A nanobody against the N-terminal strand of a polyhydroxyalkanoic acid synthase

A proline, at the end of a strand rich in valine, marks the site studied here on polyhydroxyalkanoic acid synthase from Methylobacterium. The binder is a nanobody. All structures and outcomes below are a model's predictions, and none is a laboratory measurement.

Target sequence: MAKPLVVVIPYQIGRAEARRRIDARLGQGRDLVQKAGLTMQDPVWDGDTLAFVVGAMGQTVTGTIAVDDEAARVEVKLPMLLGMFSGKVGQVIADKGGELFAA

Starting nanobody: EVQLVESGGGLVEAGGSLRLSCVASGLTIRLYDMAWFRQVPGQEREFVSHIDGNDGSTYYADSVKGRFTISRDNAKNAMYLQMNELKPDDTAVYYCAARAQIIGSFDRNLKYNFWGQGTQVTVSS

Co-folded model of the target and the binder:
């Protein structure tokens, strides 16, 4: 089983605002995935954790965004073939998350 | 506003010791990966040491391994660099740096997003 990629994105905007910003971007995110020829199940909140599933060419990428008062914890299960890119994928997640949660 | 403020630099004779501090405001160091870099004027910044925010794992450049120790105090929101057996080649401006945690193996080539203003360390022979 491949090791999950975990990125911690700190913020000062608080849990409620972080959650609001994620919700505001869900439609945009779905549109981008579909335009890239990928599939995406409807993301689902369980408490303050958003779960998502993206499919491509017989591979499944699953992940969660757990929202807390000080940070969001993003976990992504990458297929083993993509493991070599985990550092770069993590940096992109950190950069985009930092932009999303900027005060 | 995020600020990283280094202190503890100074002039020391070869073989001596210094302890650098980095105090953060506007960010909680427990939530970040932290590092020290150094720079001699006219040269590129050089990696010195890194401490993983998740598990506290430490990493060092070969040139300082065994002589320098990175540590942190989450309660004081501070990171430290204990520098022993100092050499003239250690003379540089030392910078504190931070980035979002990417949990797993260390990769010094990934970008650090926050930087301090630096503290001068001068080692005389």

Numbering is sequential along each chain, with no antibody scheme. At the start, the binder's CDR3 runs alongside the target strand, Q101 and I103 forming backbone hydrogen bonds with target V8 and V6. Binder I102, L110 and K111 meet a helix around target Q91. In CDR1, L31 and Y32 rest on target P10, and R30 forms a salt bridge with target E70. Mutations are always in the binder, and each mutant is compared with the parent, the best design so far.

Q101E+I103V scores far below the parent. Both original residues pair with the target strand, and the mutant has no reliable placement. The added charge or the shorter side chain may disturb that pairing, but their effects cannot be separated.

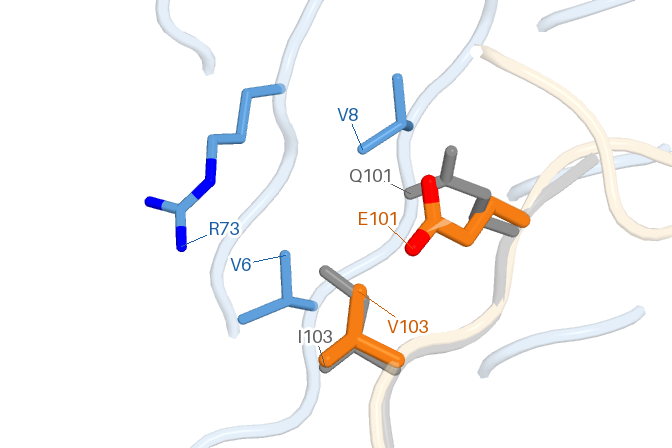
Q101E+I103V near target V6, V8 and R73, with old side chains in gray, new ones in orange and target residues in blue. Only one of the repeated predictions is pictured each time, with dashes for its possible hydrogen bonds; the discussion ignores those that don't recur across predictions.

G104N+S105A is expected to help and becomes the parent. Neither CDR3 position had a steady contact before. Now N104 lies against target K3 and hydrogen-bonds to the backbone of P4, while A105 grazes target L5, S86 and G87. Binder F106 also gains a backbone hydrogen bond to target S86. Together, the mutations appear to extend the interface along the strand.

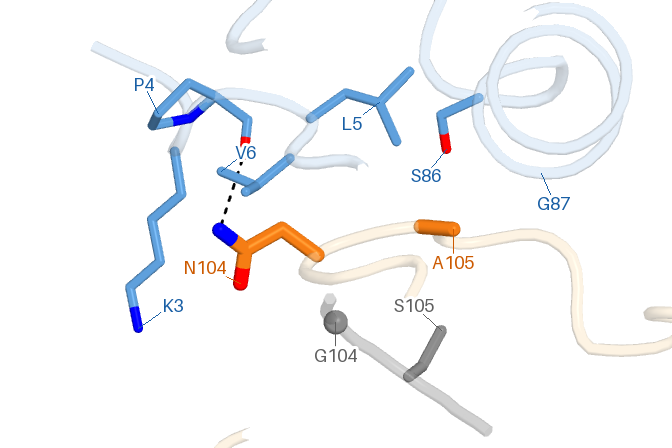
G104N+S105A beside target K3, P4, L5, S86 and G87.

L31Y+F106Y is expected to hurt considerably. Y31 keeps the leucine's contacts with target P10 and E70 and adds a hydrogen bond to E70. Y106 retains the backbone bond to target S86 and reaches M84. These apparent gains leave the drop unexplained.

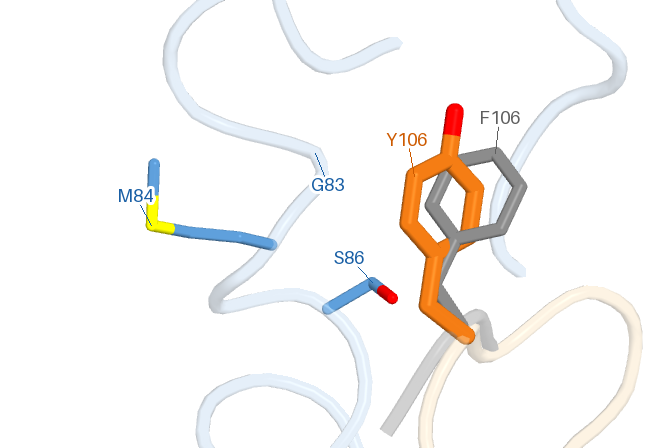
F106Y with target G83, M84 and S86.

With Q101Y+N104G, the score falls far below the parent's, and the model cannot settle on a binding position. Glycine removes the side chain that lay against target K3. Since the starting design docks with that glycine, the bulky ring replacing glutamine beside target V8 may share the blame.

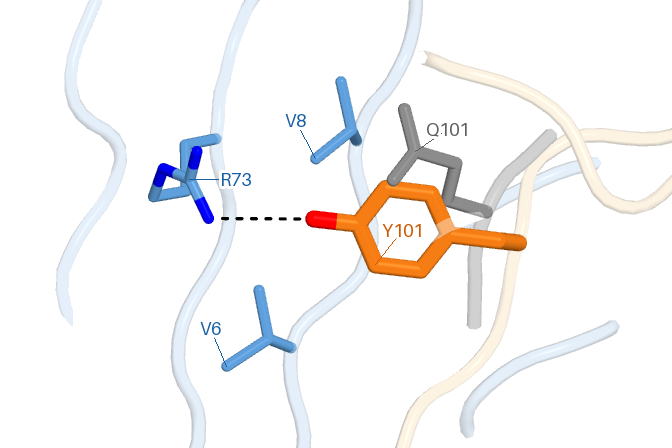
Q101Y next to target V6, V8 and R73.

N104K+F106L also scores far below the parent, with no dependable pose. The original residues hydrogen-bond to target P4 and S86. A lysine near target K3 could be repelled, although the leucine may contribute too.

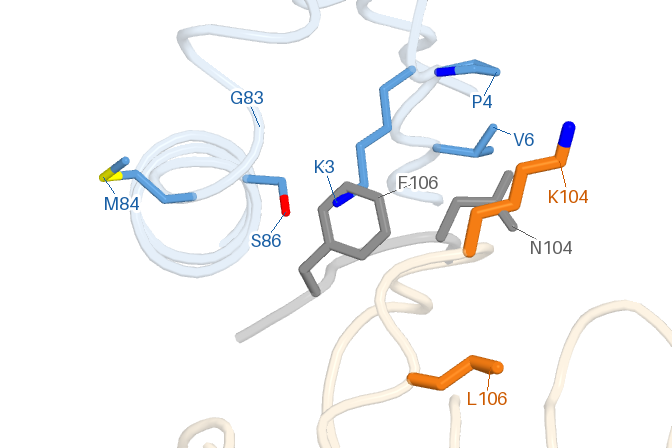
N104K+F106L near target K3, P4, M84 and S86.

L27I+I103M scores level with the parent, which is retained. In CDR1, position 27 loses only a faint contact with target Q12. M103 reproduces the isoleucine's backbone bond and packing with target V6, suggesting that another sizeable nonpolar side chain can serve here.

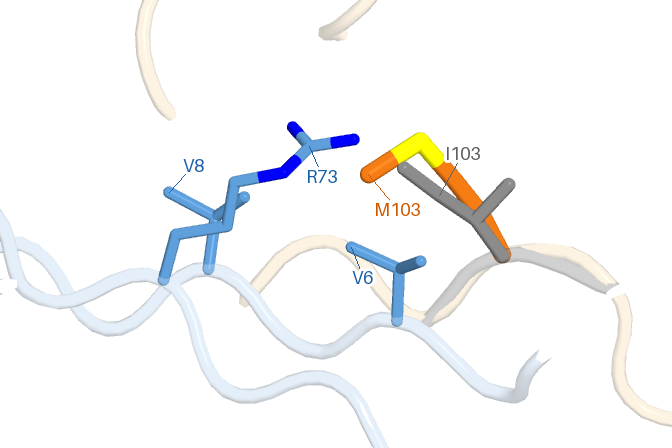
I103M beside target V6, V8 and R73.

For G26F+A105L, the expectation is that it hurts badly. F26 trades the glycine's backbone bond to target Q12 for a glancing touch, and L105 skims target S86 and G87 but no longer L5. Binder A100 gains contact with target A94, but the N104 and F106 hydrogen bonds disappear, as does L110's packing on target G87. Leucine may be too large for the space between strand and helix.

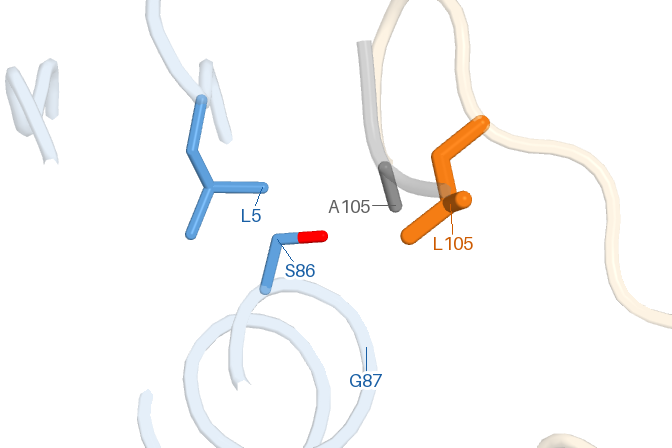
A105L among target L5, S86 and G87.

G26A+I102V is expected to make little difference and is not kept. A26 also gives up the bond to target Q12, which therefore seems dispensable. V102 sits on target V7 and G90 just as the parent's isoleucine does, preserving a branched, nonpolar contact between strand and helix.

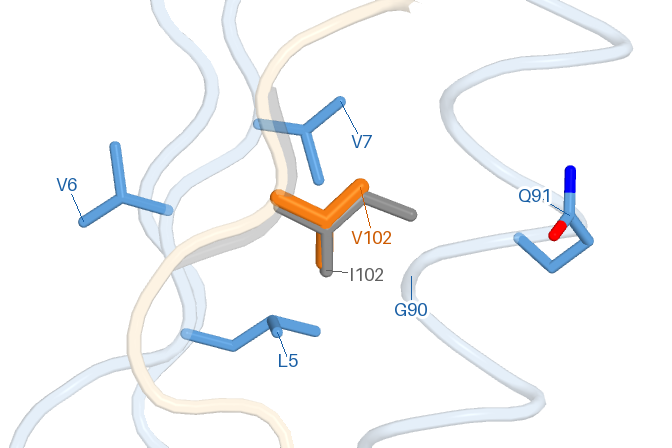
I102V with target V7, G90 and Q91.

I103Y+N113S scores above the parent and replaces it. Y103 keeps the backbone bond and packing with target V6 and adds a hydrogen bond to R73, plausibly because its ring carries a hydroxyl within reach of the arginine. S113 loses the asparagine's marginal contact with target D95. The tyrosine is the more visible change, but neither mutation is tested alone.

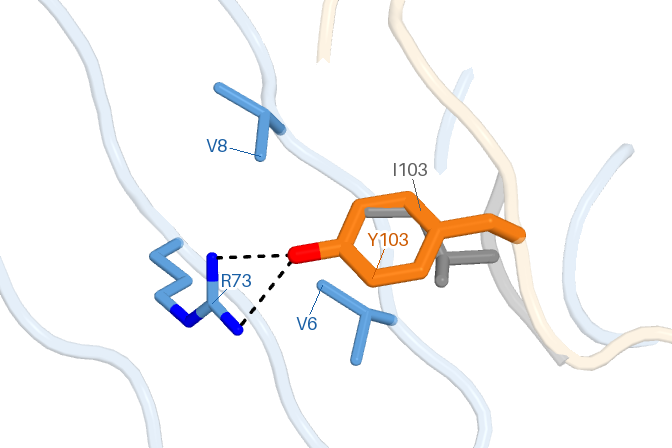
I103Y alongside target V6, V8 and R73.

A100V+Y103V is expected to hurt. In CDR3, A100 lightly touches target V8, I9, P10 and A94, whereas V100 settles against A94 alone. V103 still pairs with target V6 but loses the bond to R73. Its shorter reach may outweigh any gain at position 100.

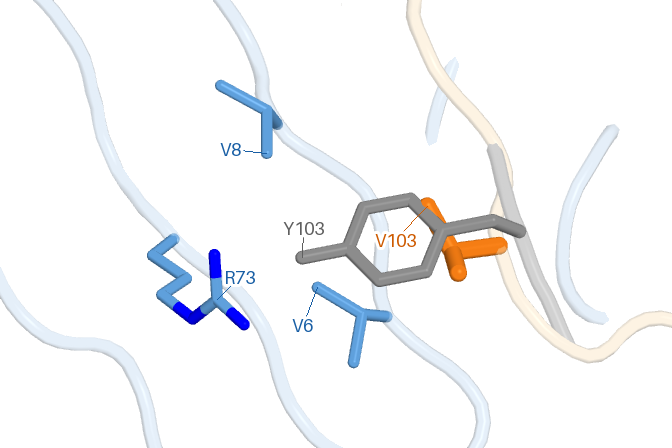
Y103V by target V6, V8 and R73.

N104W+F106I comes in below the parent. W104 spreads across target K3, P4 and V6 but lacks the asparagine's hydrogen bond to P4. I106 keeps its backbone bond to target S86 while shifting from M84 to G83. Binder A105 gains packing on target S86, and D107 bonds to the backbone of target S86 and K88, but Y103 loses its bond to R73. The broader contact apparently does not compensate for the lost polar interactions.

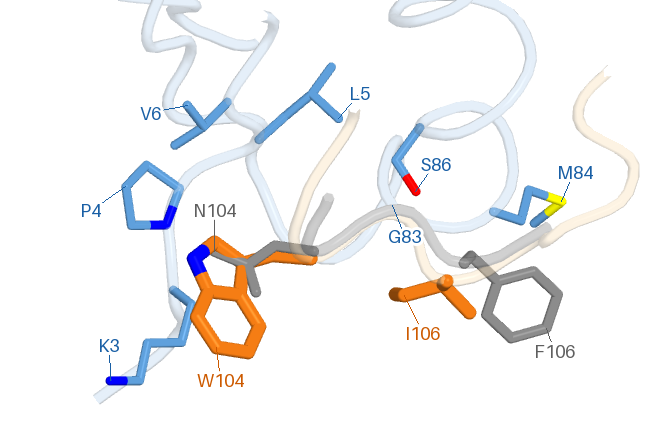
N104W+F106I near target K3, P4, V6, G83, M84 and S86.

A100Y scores above the parent and is carried forward. Where alanine only brushed the surface, tyrosine packs against target I9, P10 and A94. Binder K111 gains a salt bridge with target D95, while L110 leaves target G87. This single mutation accounts for the gain, probably by filling a nonpolar gap between strand and helix.

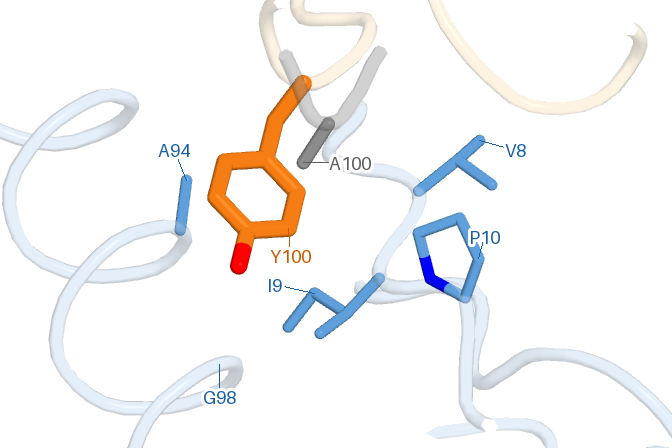
A100Y with target V8, I9, P10, A94 and G98.

Y32R+N104T is expected to hurt severely, and its placement is uncertain. It replaces both the ring resting on target P10 and the asparagine that bonds to target P4. Arginine is a poor substitute for a flat ring and threonine has less reach than asparagine, so either could be responsible.

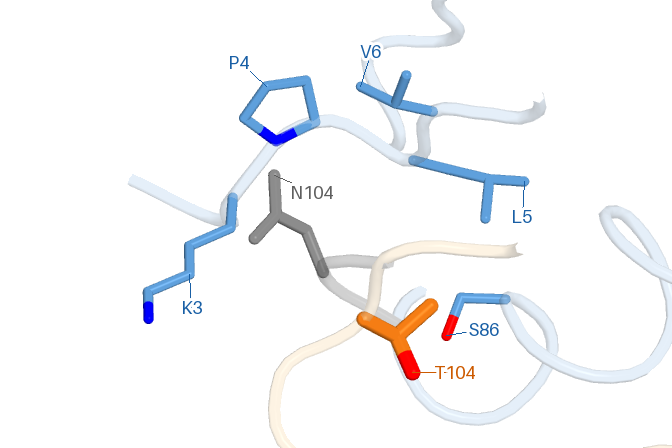
N104T near target K3, P4 and V6.

F106Q+K111R leaves the score essentially unchanged, so the parent stays. Q106 moves from target M84 to G83 and retains the backbone bond to S86. R111 preserves the salt bridge with target D95 and adds a backbone bond to Q91, while binder D107 gains hydrogen bonds to target S86 and G87. The aromatic ring at 106 seems optional in this combination.

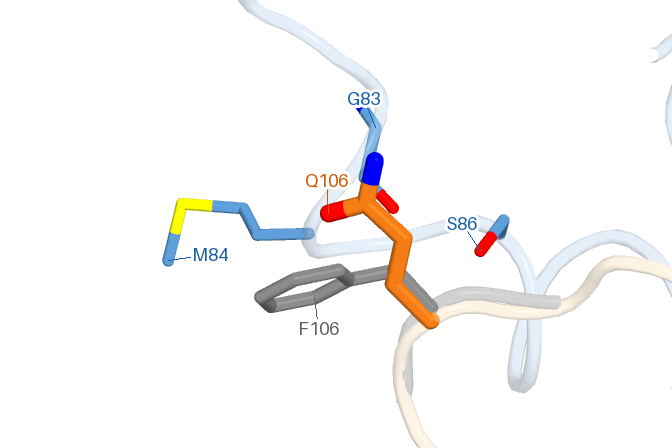
F106Q beside target G83, M84 and S86.

Y100F+I102Y lands far below the parent. F100 keeps the tyrosine's contacts and adds target G98. Y102 stays on target V7 and G90 but exchanges Q91 for A94, and the K111 salt bridge is lost. A ring at 102 may crowd the helix, though the missing hydroxyl at 100 could also matter.

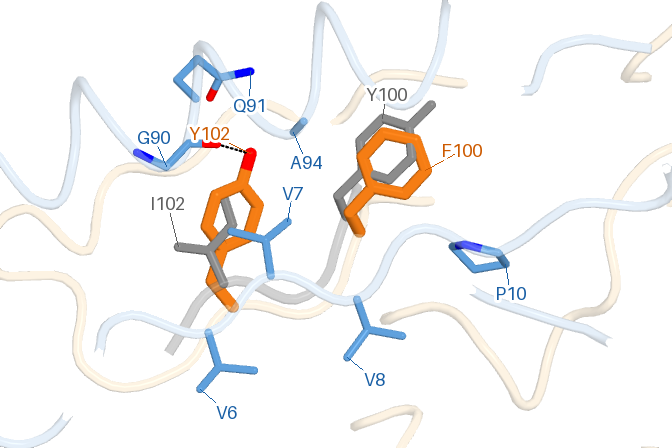
Y100F+I102Y among target V7, P10, G90, Q91 and A94.

Y32V+Y100R is expected to hurt substantially. V32 makes only slight contact with target P10, which the tyrosine covered. R100 reaches target P10 and A94 but not I9, and the K111 salt bridge again disappears. Removing both rings probably leaves this nonpolar patch poorly covered.

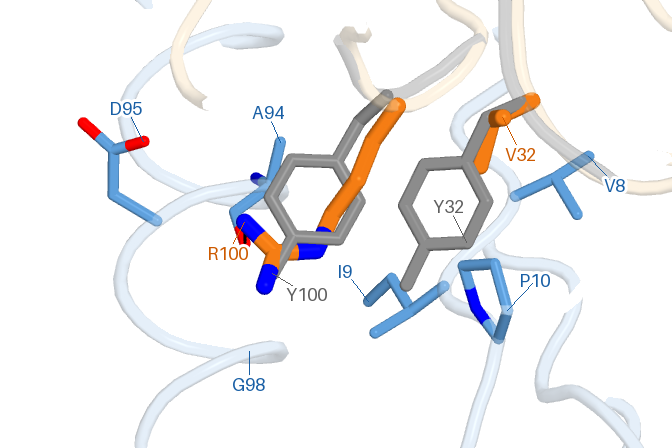
Y32V+Y100R around target I9, P10, A94 and D95.

Q101E+Y103W scores below the parent. Both residues keep their backbone bonds and packing with target V8 and V6, and W103 also leans on R73. No lost contact explains the decline, although placing a charge against V8 may be unfavorable.

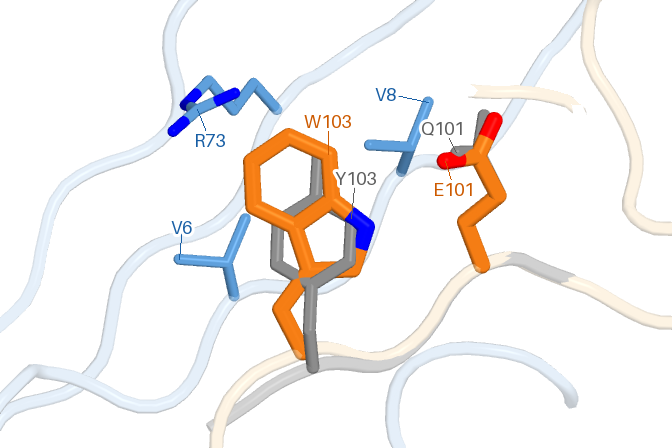
Q101E+Y103W next to target V6, V8 and R73.

The best design is A100Y+I103Y+G104N+S105A+N113S. It scores far above the starting nanobody, and its interface is predicted with confidence.

Final nanobody: EVQLVESGGGLVEAGGSLRLSCVASGLTIRLYDMAWFRQVPGQEREFVSHIDGNDGSTYYADSVKGRFTISRDNAKNAMYLQMNELKPDDTAVYYCAARYQIYNAFDRNLKYSFWGQGTQVTVSS

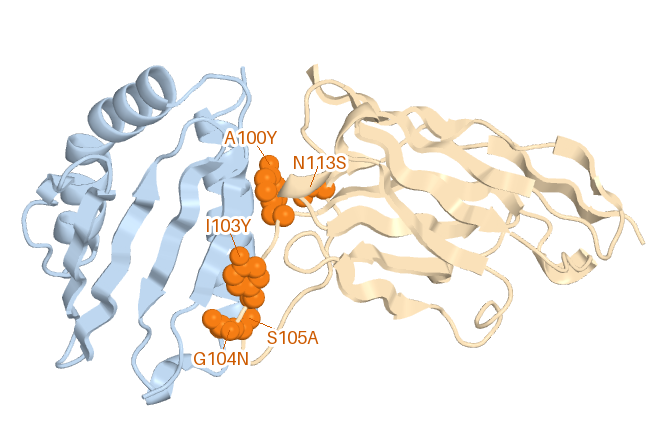
The whole final complex, with the target in pale blue, the binder in pale orange and side chains that differ from the start as orange spheres.

The predictions favor a CDR3 that pairs with target V8 and V6 through the backbone of positions 101 and 103. Glutamine is preferred at 101 and tyrosine at 103, although the tyrosine's bond to target R73 is absent from the final model. Tyrosine at 100 covers target I9, P10 and A94, with binder L31 and Y32 also resting on P10. Position 102 suits isoleucine or valine, 104 an asparagine that bonds to target P4, and 105 a small residue such as alanine. Position 106 bonds to target S86 through its backbone. Positive charges at 30 and 111 complement target E70 and D95.

The predictions disfavor mutants that add bulk at 31, 102 or 105, replace Q101 or N104, shorten 103 to valine, or remove the rings at 32 and 100. These cautions come from paired mutations, so the part played by each remains an inference.